User: The target is an Actinomycetes carrier domain-containing protein.

Target sequence: MDHSSAIRAFVVEEFLPDVPHEDLAADYDLIANGVIDSLGLLKLIAWLEDTFDVPVDDVDLNPDSFRTVTAINAFVGAALEASAVHLP

Starting nanobody binder: EVQLVESGGGLVQPGGSLTLSCAASGFTVRDYIMAWYRQAPGKKRELVAGILSSRFIVYMDSVKGRFTISRDNAKNSVYLQMNSLRAEDTAVYYCAAMPTRRVRPEERRDYWGQGTLVTVSS

Co-folded model of the target and the binder:
Amino acid sequence: MDHSSAIRAFVVEEFLPDVPHEDLAADYDLIANGVIDSLGLLKLIAWLEDTFDVPVDDVDLNPDSFRTVTAINAFVGAALEASAVHLP
Amino acid sequence: EVQLVESGGGLVQPGGSLTLSCAASGFTVRDYIMAWYRQAPGKKRELVAGILSSRFIVYMDSVKGRFTISRDNAKNSVYLQMNSLRAEDTAVYYCAAMPTRRVRPEERRDYWGQGTLVTVSS
């Protein structure tokens, strides 16, 4: 499932409020360009848990998972797929 | 009504220790990212430490290994244990709360305490 639009919207609204959502490229490096600092990472993690029910305490955390919108979307998809291995 | 009340500041010698406390009312600290900032005279306010949960804590580089942030949800409070204090740690320390998306949209704003002075001097 693709959550990129929601992720882009959150990043822009939280960290780049004067930027249109569509102007943030999915491969733009959020960490290297200072958009997300250490406090911002805490805000993103809280939002992912609240919005997508990502079990953030149970997944392997890799700094590169949060570097771009594409990476964050892949992290969310992988985390949700791991949680739903079987359906009854 | 939201309030953040800092306490525990004071005068201490280099190498000493202090514990800062921040009592919150009007909101649940669990729903916020809680942080300590500091500001020395003539300098920009800077993040010292932030806590989302026991697994997600951040520190500025100069305080790593010396300062510990912690949260007590039962007391709705946040603490900063400061050890091995140095003169450059002298500042007014502020407790801050930054909302997560668990907070109602109309209540989403940053909250700041009044600050508590820490002086590290011989």
């Amino acid at each position: 499932m693709d959550h990129s639009s929601a992720i882009r919207a959150f990043v822009v609204e939280e960290f780049l409020p004067d930027v249109p959502h569509e102007d943030l490229a999915a491969d733009y490096d959020l960490i290297a360009n200072g958009v997300i600092d250490s406090l911002g990472l805490l805000k993103l993690i809280a939002w992912l848990e609240d919005t997508f029910d990502v079990p953030v305490d149970d997944v392997d955390l890799n700094p590169d998972s949060f570097r771009t919108v594409t990476a964050i979307n892949a992290f969310v998809g992988a985390a949700l797929e791991a949680s739903a291995v079987h359906l009854p | 009504e939201v309030q953040l009340v800092e306490s525990g500041g004071g005068l201490v010698q280099p190498g000493g220790s202090l514990t800062l406390s921040c009592a919150a009312s009007g909101f649940t600290v669990r729903d916020y990212i809680m942080a300590w900032y500091r500001q020395a005279p003539g300098k920009k306010r800077e993040l010292v430490a932030g806590i989302l949960s026991s697994r997600f804590i951040v520190y500025m580089d100069s305080v790593k290994g010396r300062f510990t942030i912690s949260r007590d949800n039962a007391k709705n409070s946040v603490y900063l244990q400061m050890n091995s204090l140095r003169a450059e740690d002298t500042a007014v320390y502020y407790c801050a709360a930054m909302p997560t998306r668990r907070v109602r949209p109309e209540e989403r704003r940053d909250y700041w305490g009044q600050g508590t002075l820490v002086t590290v001097s011989s």

Reply: All structures and binding effects here are computed predictions, not measurements.

User: Numbering each chain sequentially, take F to G at binder position 56, in CDR2, where the ring rests against target I45, V56 and L61. What does that do to affinity?

Reply: It lowers predicted affinity. G56 only grazes target V56 and D57, and the binder shifts, gaining contacts elsewhere while its R55 lets go of target D57. The ring probably anchors CDR2 on a hydrophobic patch that glycine cannot fill. The start remains the reference, meaning the best design so far.

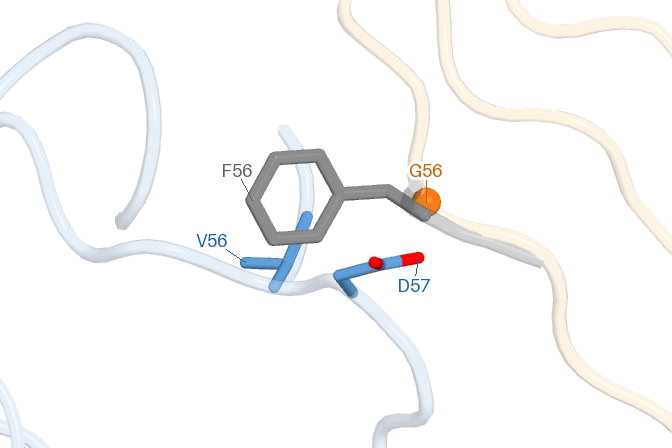
F to G at position 56 near target V56 and D57, with the old binder laid onto the new pose (old side chain gray, new orange, target blue). In every panel, a dashed line is a polar contact in that particular model; the discussion ignores those that don't recur across predictions.

User: Binder R55 in CDR2 hydrogen-bonds to the backbone of target V56, D57 and V59, while R102 in CDR3 forms salt bridges with target E49 and D50. Is a mutant with R to Y at position 55 and R to Q at position 102 stronger or weaker than the reference?

Reply: Much weaker, by prediction, with no reliable binding pose. Losing two positive charges beside acidic target residues is a plausible cause, though the edits cannot be judged separately.

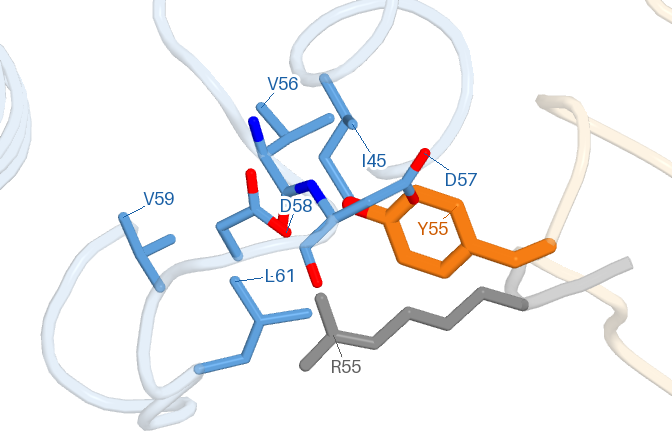
R to Y at position 55, laid onto the earlier pose, near target I45, V56, D57, V59 and L61.

User: Binder I33 in CDR1 sits against L42 and K43 on a target helix. Any binding benefit from I to E at position 33?

Reply: None. It is a large predicted liability, and the binder cannot be placed with confidence. Although target K43 offers an opposite charge, burying a carboxylate against L42 probably costs more than that pairing could repay.

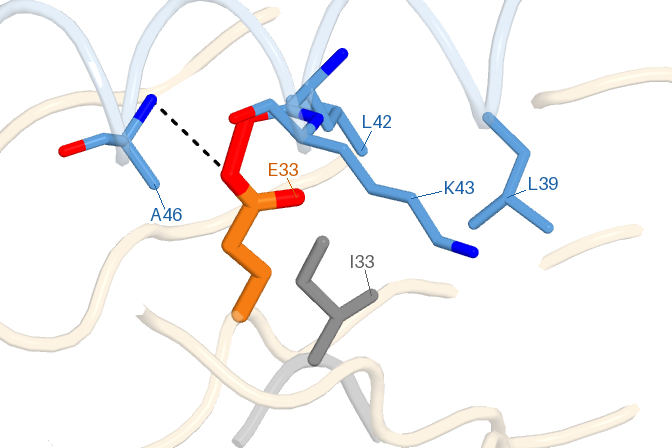
I to E at position 33, with target L39, L42, K43 and A46.

User: What's the verdict on R to A at position 55 alone, replacing the arginine that bonds to the target backbone?

Reply: Unfavorable: weaker predicted binding. No dependable pose emerges, but a methyl side chain cannot donate hydrogen bonds, which suggests that arginine's long reach and polar tip matter here.

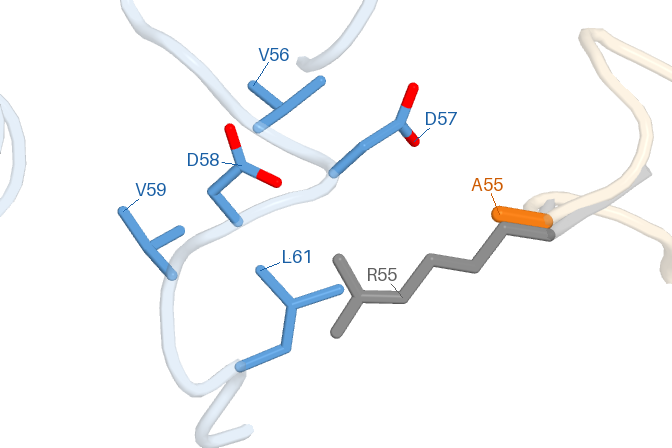
R to A at position 55, laid onto the earlier pose, near target V56, D57, V59 and L61.

User: Binder M98 in CDR3 touches target L39. What does M to L at position 98 do to affinity?

Reply: Nothing meaningful; predicted affinity holds steady. L98 also meets target L39, so the two similarly sized hydrophobic side chains appear to do the same job. The reference keeps M98.

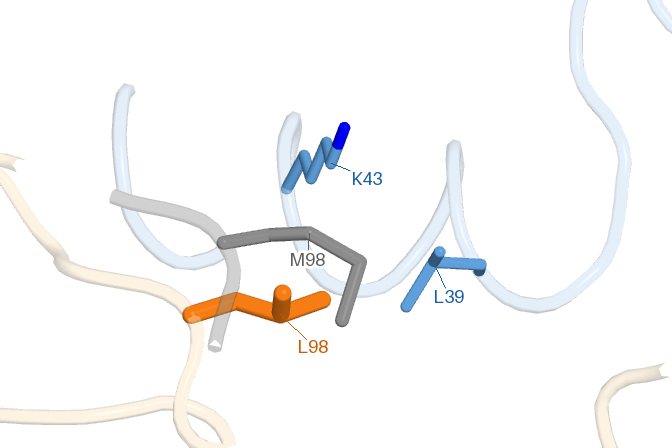
M to L at position 98, beside target L39 and K43.

User: Now pair R to L at position 55 with R to S at position 101. Binder R55 has those backbone bonds, and R101 in CDR3 lies against target F10 and W47. Stronger or weaker?

Reply: Weaker in the prediction. L55 touches target D57 without the backbone bonds, while S101 trades the aromatic contacts for a hydrogen bond to target D50. That bond apparently cannot cover the losses, but either edit could be responsible.

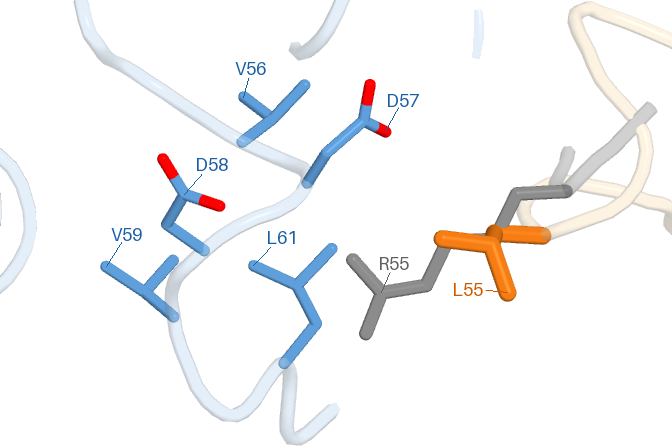
R to L at position 55, near target V56, D57, V59 and L61.

User: Any benefit from I to F at position 33 with R to Y at position 102? These replace the binder's contact with target L42 and K43 and its salt bridges to E49 and D50.

Reply: None; predicted binding falls sharply, and there is no trustworthy pose. A ring at 33 may crowd the target helix, and tyrosine cannot form the salt bridges, but neither effect is isolated.

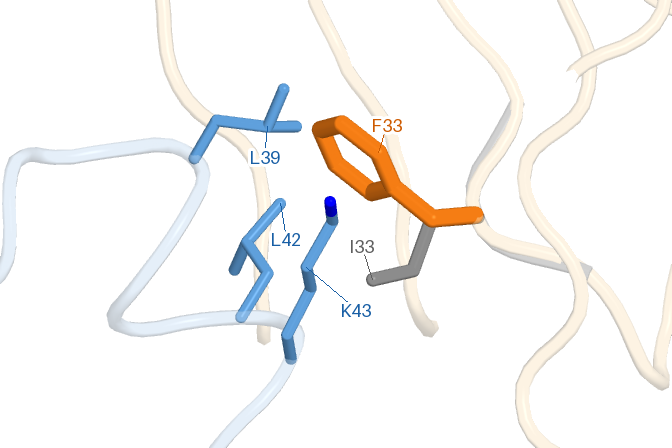
I to F at position 33, laid onto the earlier pose, with target L39, L42 and K43.

User: Binder S53 in CDR2 has no consistent target contact, while R101 touches target F10 and W47. What's the verdict on S to H at position 53 with R to P at position 101?

Reply: Favorable: stronger predicted binding. H53 rests against target E49 and hydrogen-bonds to it, and P101 fits against target A46, W47 and D50. Binder R102 loses its salt bridge to E49, and R55 its contact with target L61. Histidine likely reaches where serine cannot, and proline may stiffen CDR3 against the helix, though the credit cannot be divided. Both edits enter the reference.

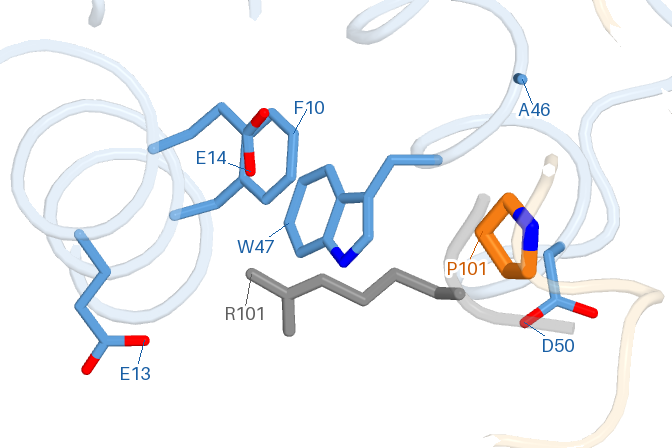
R to P at position 101, near target F10, A46, W47 and D50.

User: In this reference, binder R55 bonds to the backbone of target V56 and V59. What does R to H at position 55 do to affinity?

Reply: It lowers the computed affinity. H55 only brushes target D57, and binder P101 loses contact with target W47. Histidine can donate hydrogen bonds but is probably too short to make these. R55 stays.

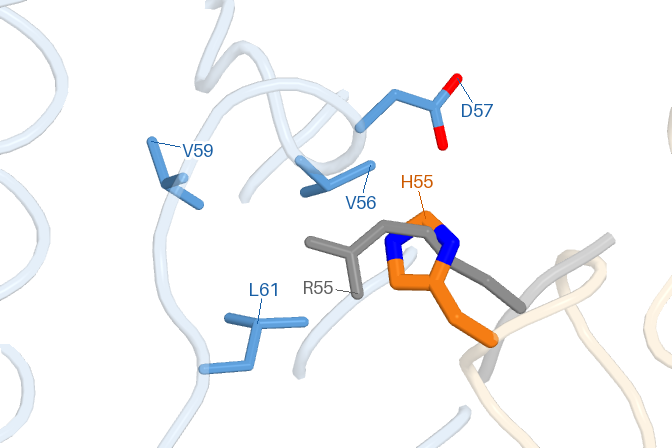
R to H at position 55, with target V56, D57, V59 and L61.

User: Back at binder M98, which touches target L39, is the mutant with M to F at position 98 stronger or weaker than the reference?

Reply: Stronger, as modelled. F98 reaches both L39 and K43 on the target, and binder framework residue L47 now meets target S38 and L39, although R55 loses its bond to target V56. The broad ring probably covers more of the helix, including the hydrocarbon stem of K43. F98 is carried forward.

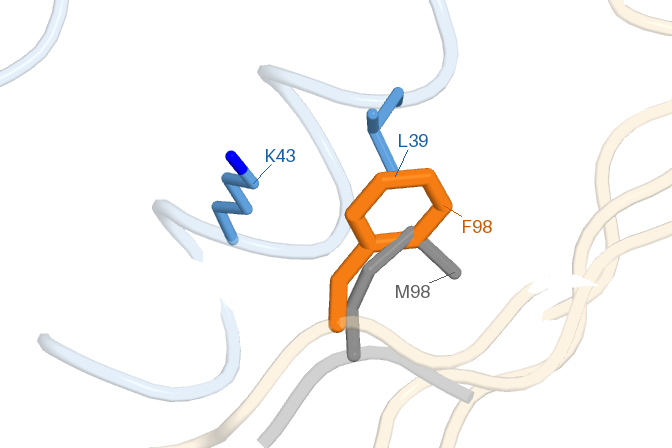
M to F at position 98, beside target L39 and K43.

User: Any benefit from I to L at position 33, where the binder's isoleucine meets target L42 and K43?

Reply: None. It is a major predicted liability. L33 keeps both contacts and adds target L39, while binder L47 loses target S38. Those changes do not explain so large a drop; the site may depend on isoleucine's branching close to the backbone.

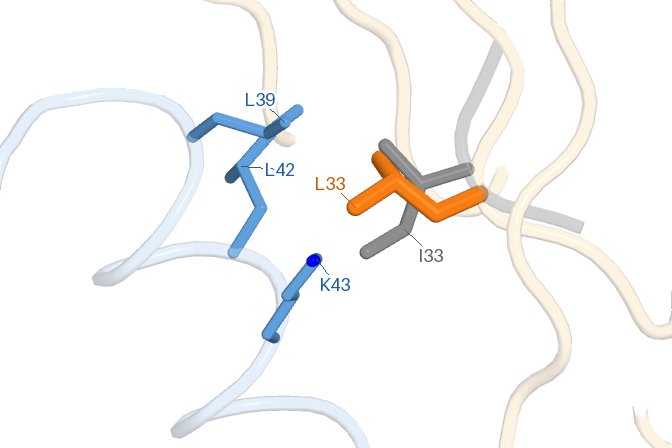
I to L at position 33, with target L39, L42 and K43.

User: Binder F98 spans target L39 and K43. What's the verdict on F to L at position 98?

Reply: Unfavorable: binding is expected to weaken. L98 retains only target L39, and binder L47 loses target S38, though R55 regains its bond to target V56. Since leucine and methionine perform alike here, the advantage seems to come from the larger aromatic surface. The reference keeps F98.

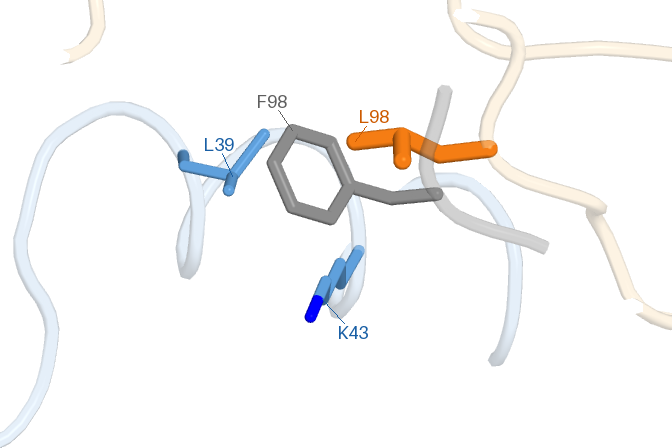
F to L at position 98, beside target L39 and K43.

User: In the current reference, binder R55 bonds to the backbone of target D57, and F56 touches target V56, D57 and L61. What does R to G at position 55 with F to Y at position 56 do to affinity?

Reply: It greatly lowers predicted affinity. G55 makes no lasting contact, while Y56 keeps the ring's partners. The binder shifts: its H53 bond moves from target E49 to D50, and its L47 and V58 lose target L39 and S38, respectively. Losing arginine fits the other position 55 results, but the added hydroxyl may contribute too.

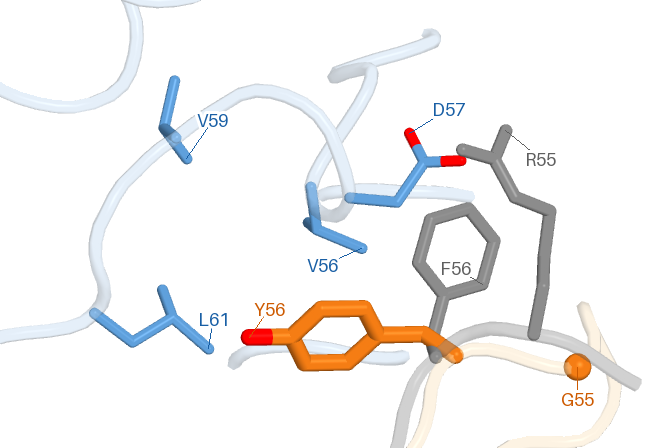
R to G at position 55 and F to Y at position 56 near target V56, D57, V59 and L61, with the old binder laid onto the new pose.

User: Binder V58 in CDR2 lies against target S38 and L42. Is the mutant with V to F at position 58 stronger or weaker?

Reply: Weaker, according to the prediction. F58 touches the same two residues, so the contacts offer no clear explanation. The ring may be too bulky for a space that suits valine.

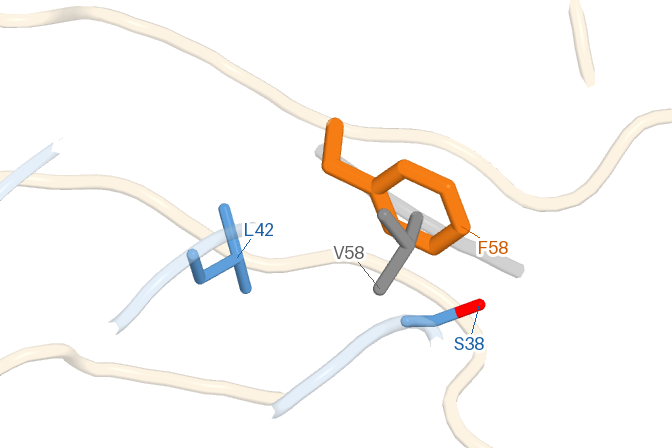
V to F at position 58, beside target S38 and L42.

User: Any benefit from F to G at position 56 with V to I at position 58? The binder's ring meets target V56, D57 and L61, and its valine meets S38 and L42.

Reply: None; modelled binding is far weaker. G56 just skims target E49 and V56, and the binder shifts so that I58 meets target L42, I45 and L61. Binder R55 loses its backbone bond, and T100 and P101 leave target A46. Glycine at 56 is unfavorable alone, making it a likely contributor, while the effect of I58 remains uncertain.

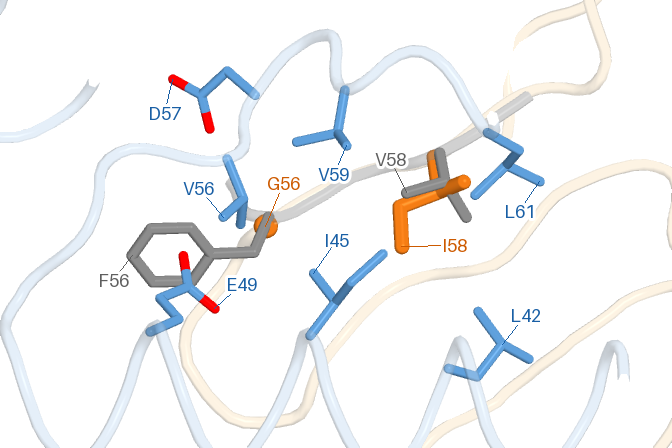
F to G at position 56 and V to I at position 58 near target L42, I45, E49, V56 and L61, with the old binder laid onto the new pose.

User: What's the verdict on F to I at position 56, replacing that same ring against target V56, D57 and L61?

Reply: Favorable: predicted binding strengthens. I56 keeps target V56 and L61 and exchanges D57 for I45, while binder L47 loses target L39. A compact, branched side chain probably fits this hydrophobic patch better than a flat ring. I56 joins the reference.

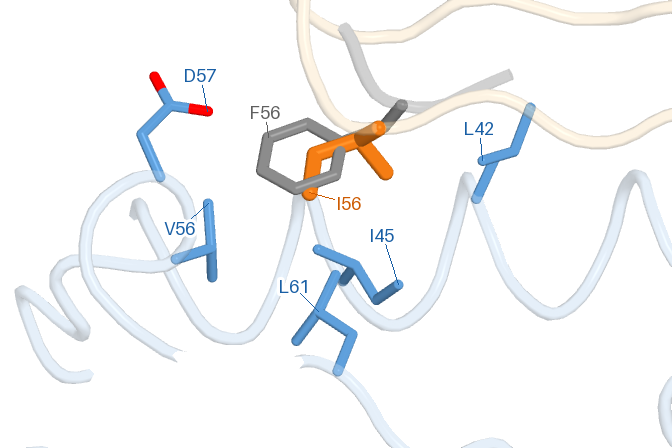
F to I at position 56, with target L42, I45, V56, D57 and L61.

User: Which design is best overall?

Reply: The one combining S to H at position 53, F to I at position 56, M to F at position 98 and R to P at position 101. It is predicted to bind far better than the start, with a confidently modelled interface.

Its sequence: EVQLVESGGGLVQPGGSLTLSCAASGFTVRDYIMAWYRQAPGKKRELVAGILHSRIIVYMDSVKGRFTISRDNAKNSVYLQMNSLRAEDTAVYYCAAFPTPRVRPEERRDYWGQGTLVTVSS

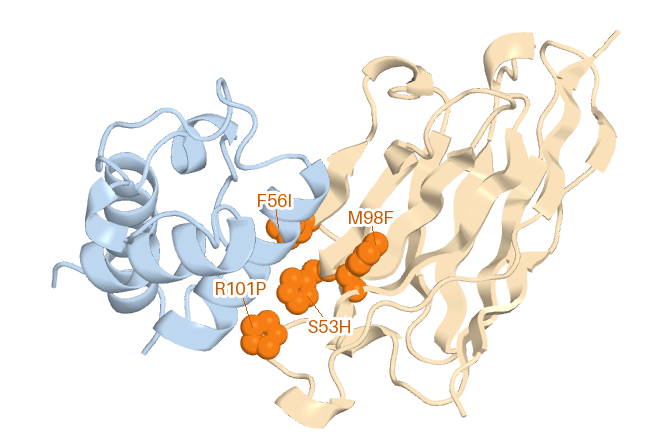
The final complex, with the target pale blue, the binder pale orange and side chains that differ from the start as orange spheres.

User: What does this target want from a binder?

Reply: The predictions favor closely fitted hydrophobic side chains: isoleucine at binder position 33 against target L42 and K43, isoleucine at 56 against I45, V56 and L61, a small valine at 58 against S38 and L42, and an aromatic ring at 98 over L39. Binder L47, L52 and T100 add untested support along the same helix.

Near the acidic residues, they favor binder H53 and P101 together, the first bonding to target E49 and the second resting on A46, W47 and D50. They also favor arginine at 55 beside target D57. Every mutant replacing it fares worse, although its backbone bonds vary and are absent from the final model.

The predictions argue against glycine at 56, a bulky ring at 58, and charge or altered shape at 33, where even leucine is costly.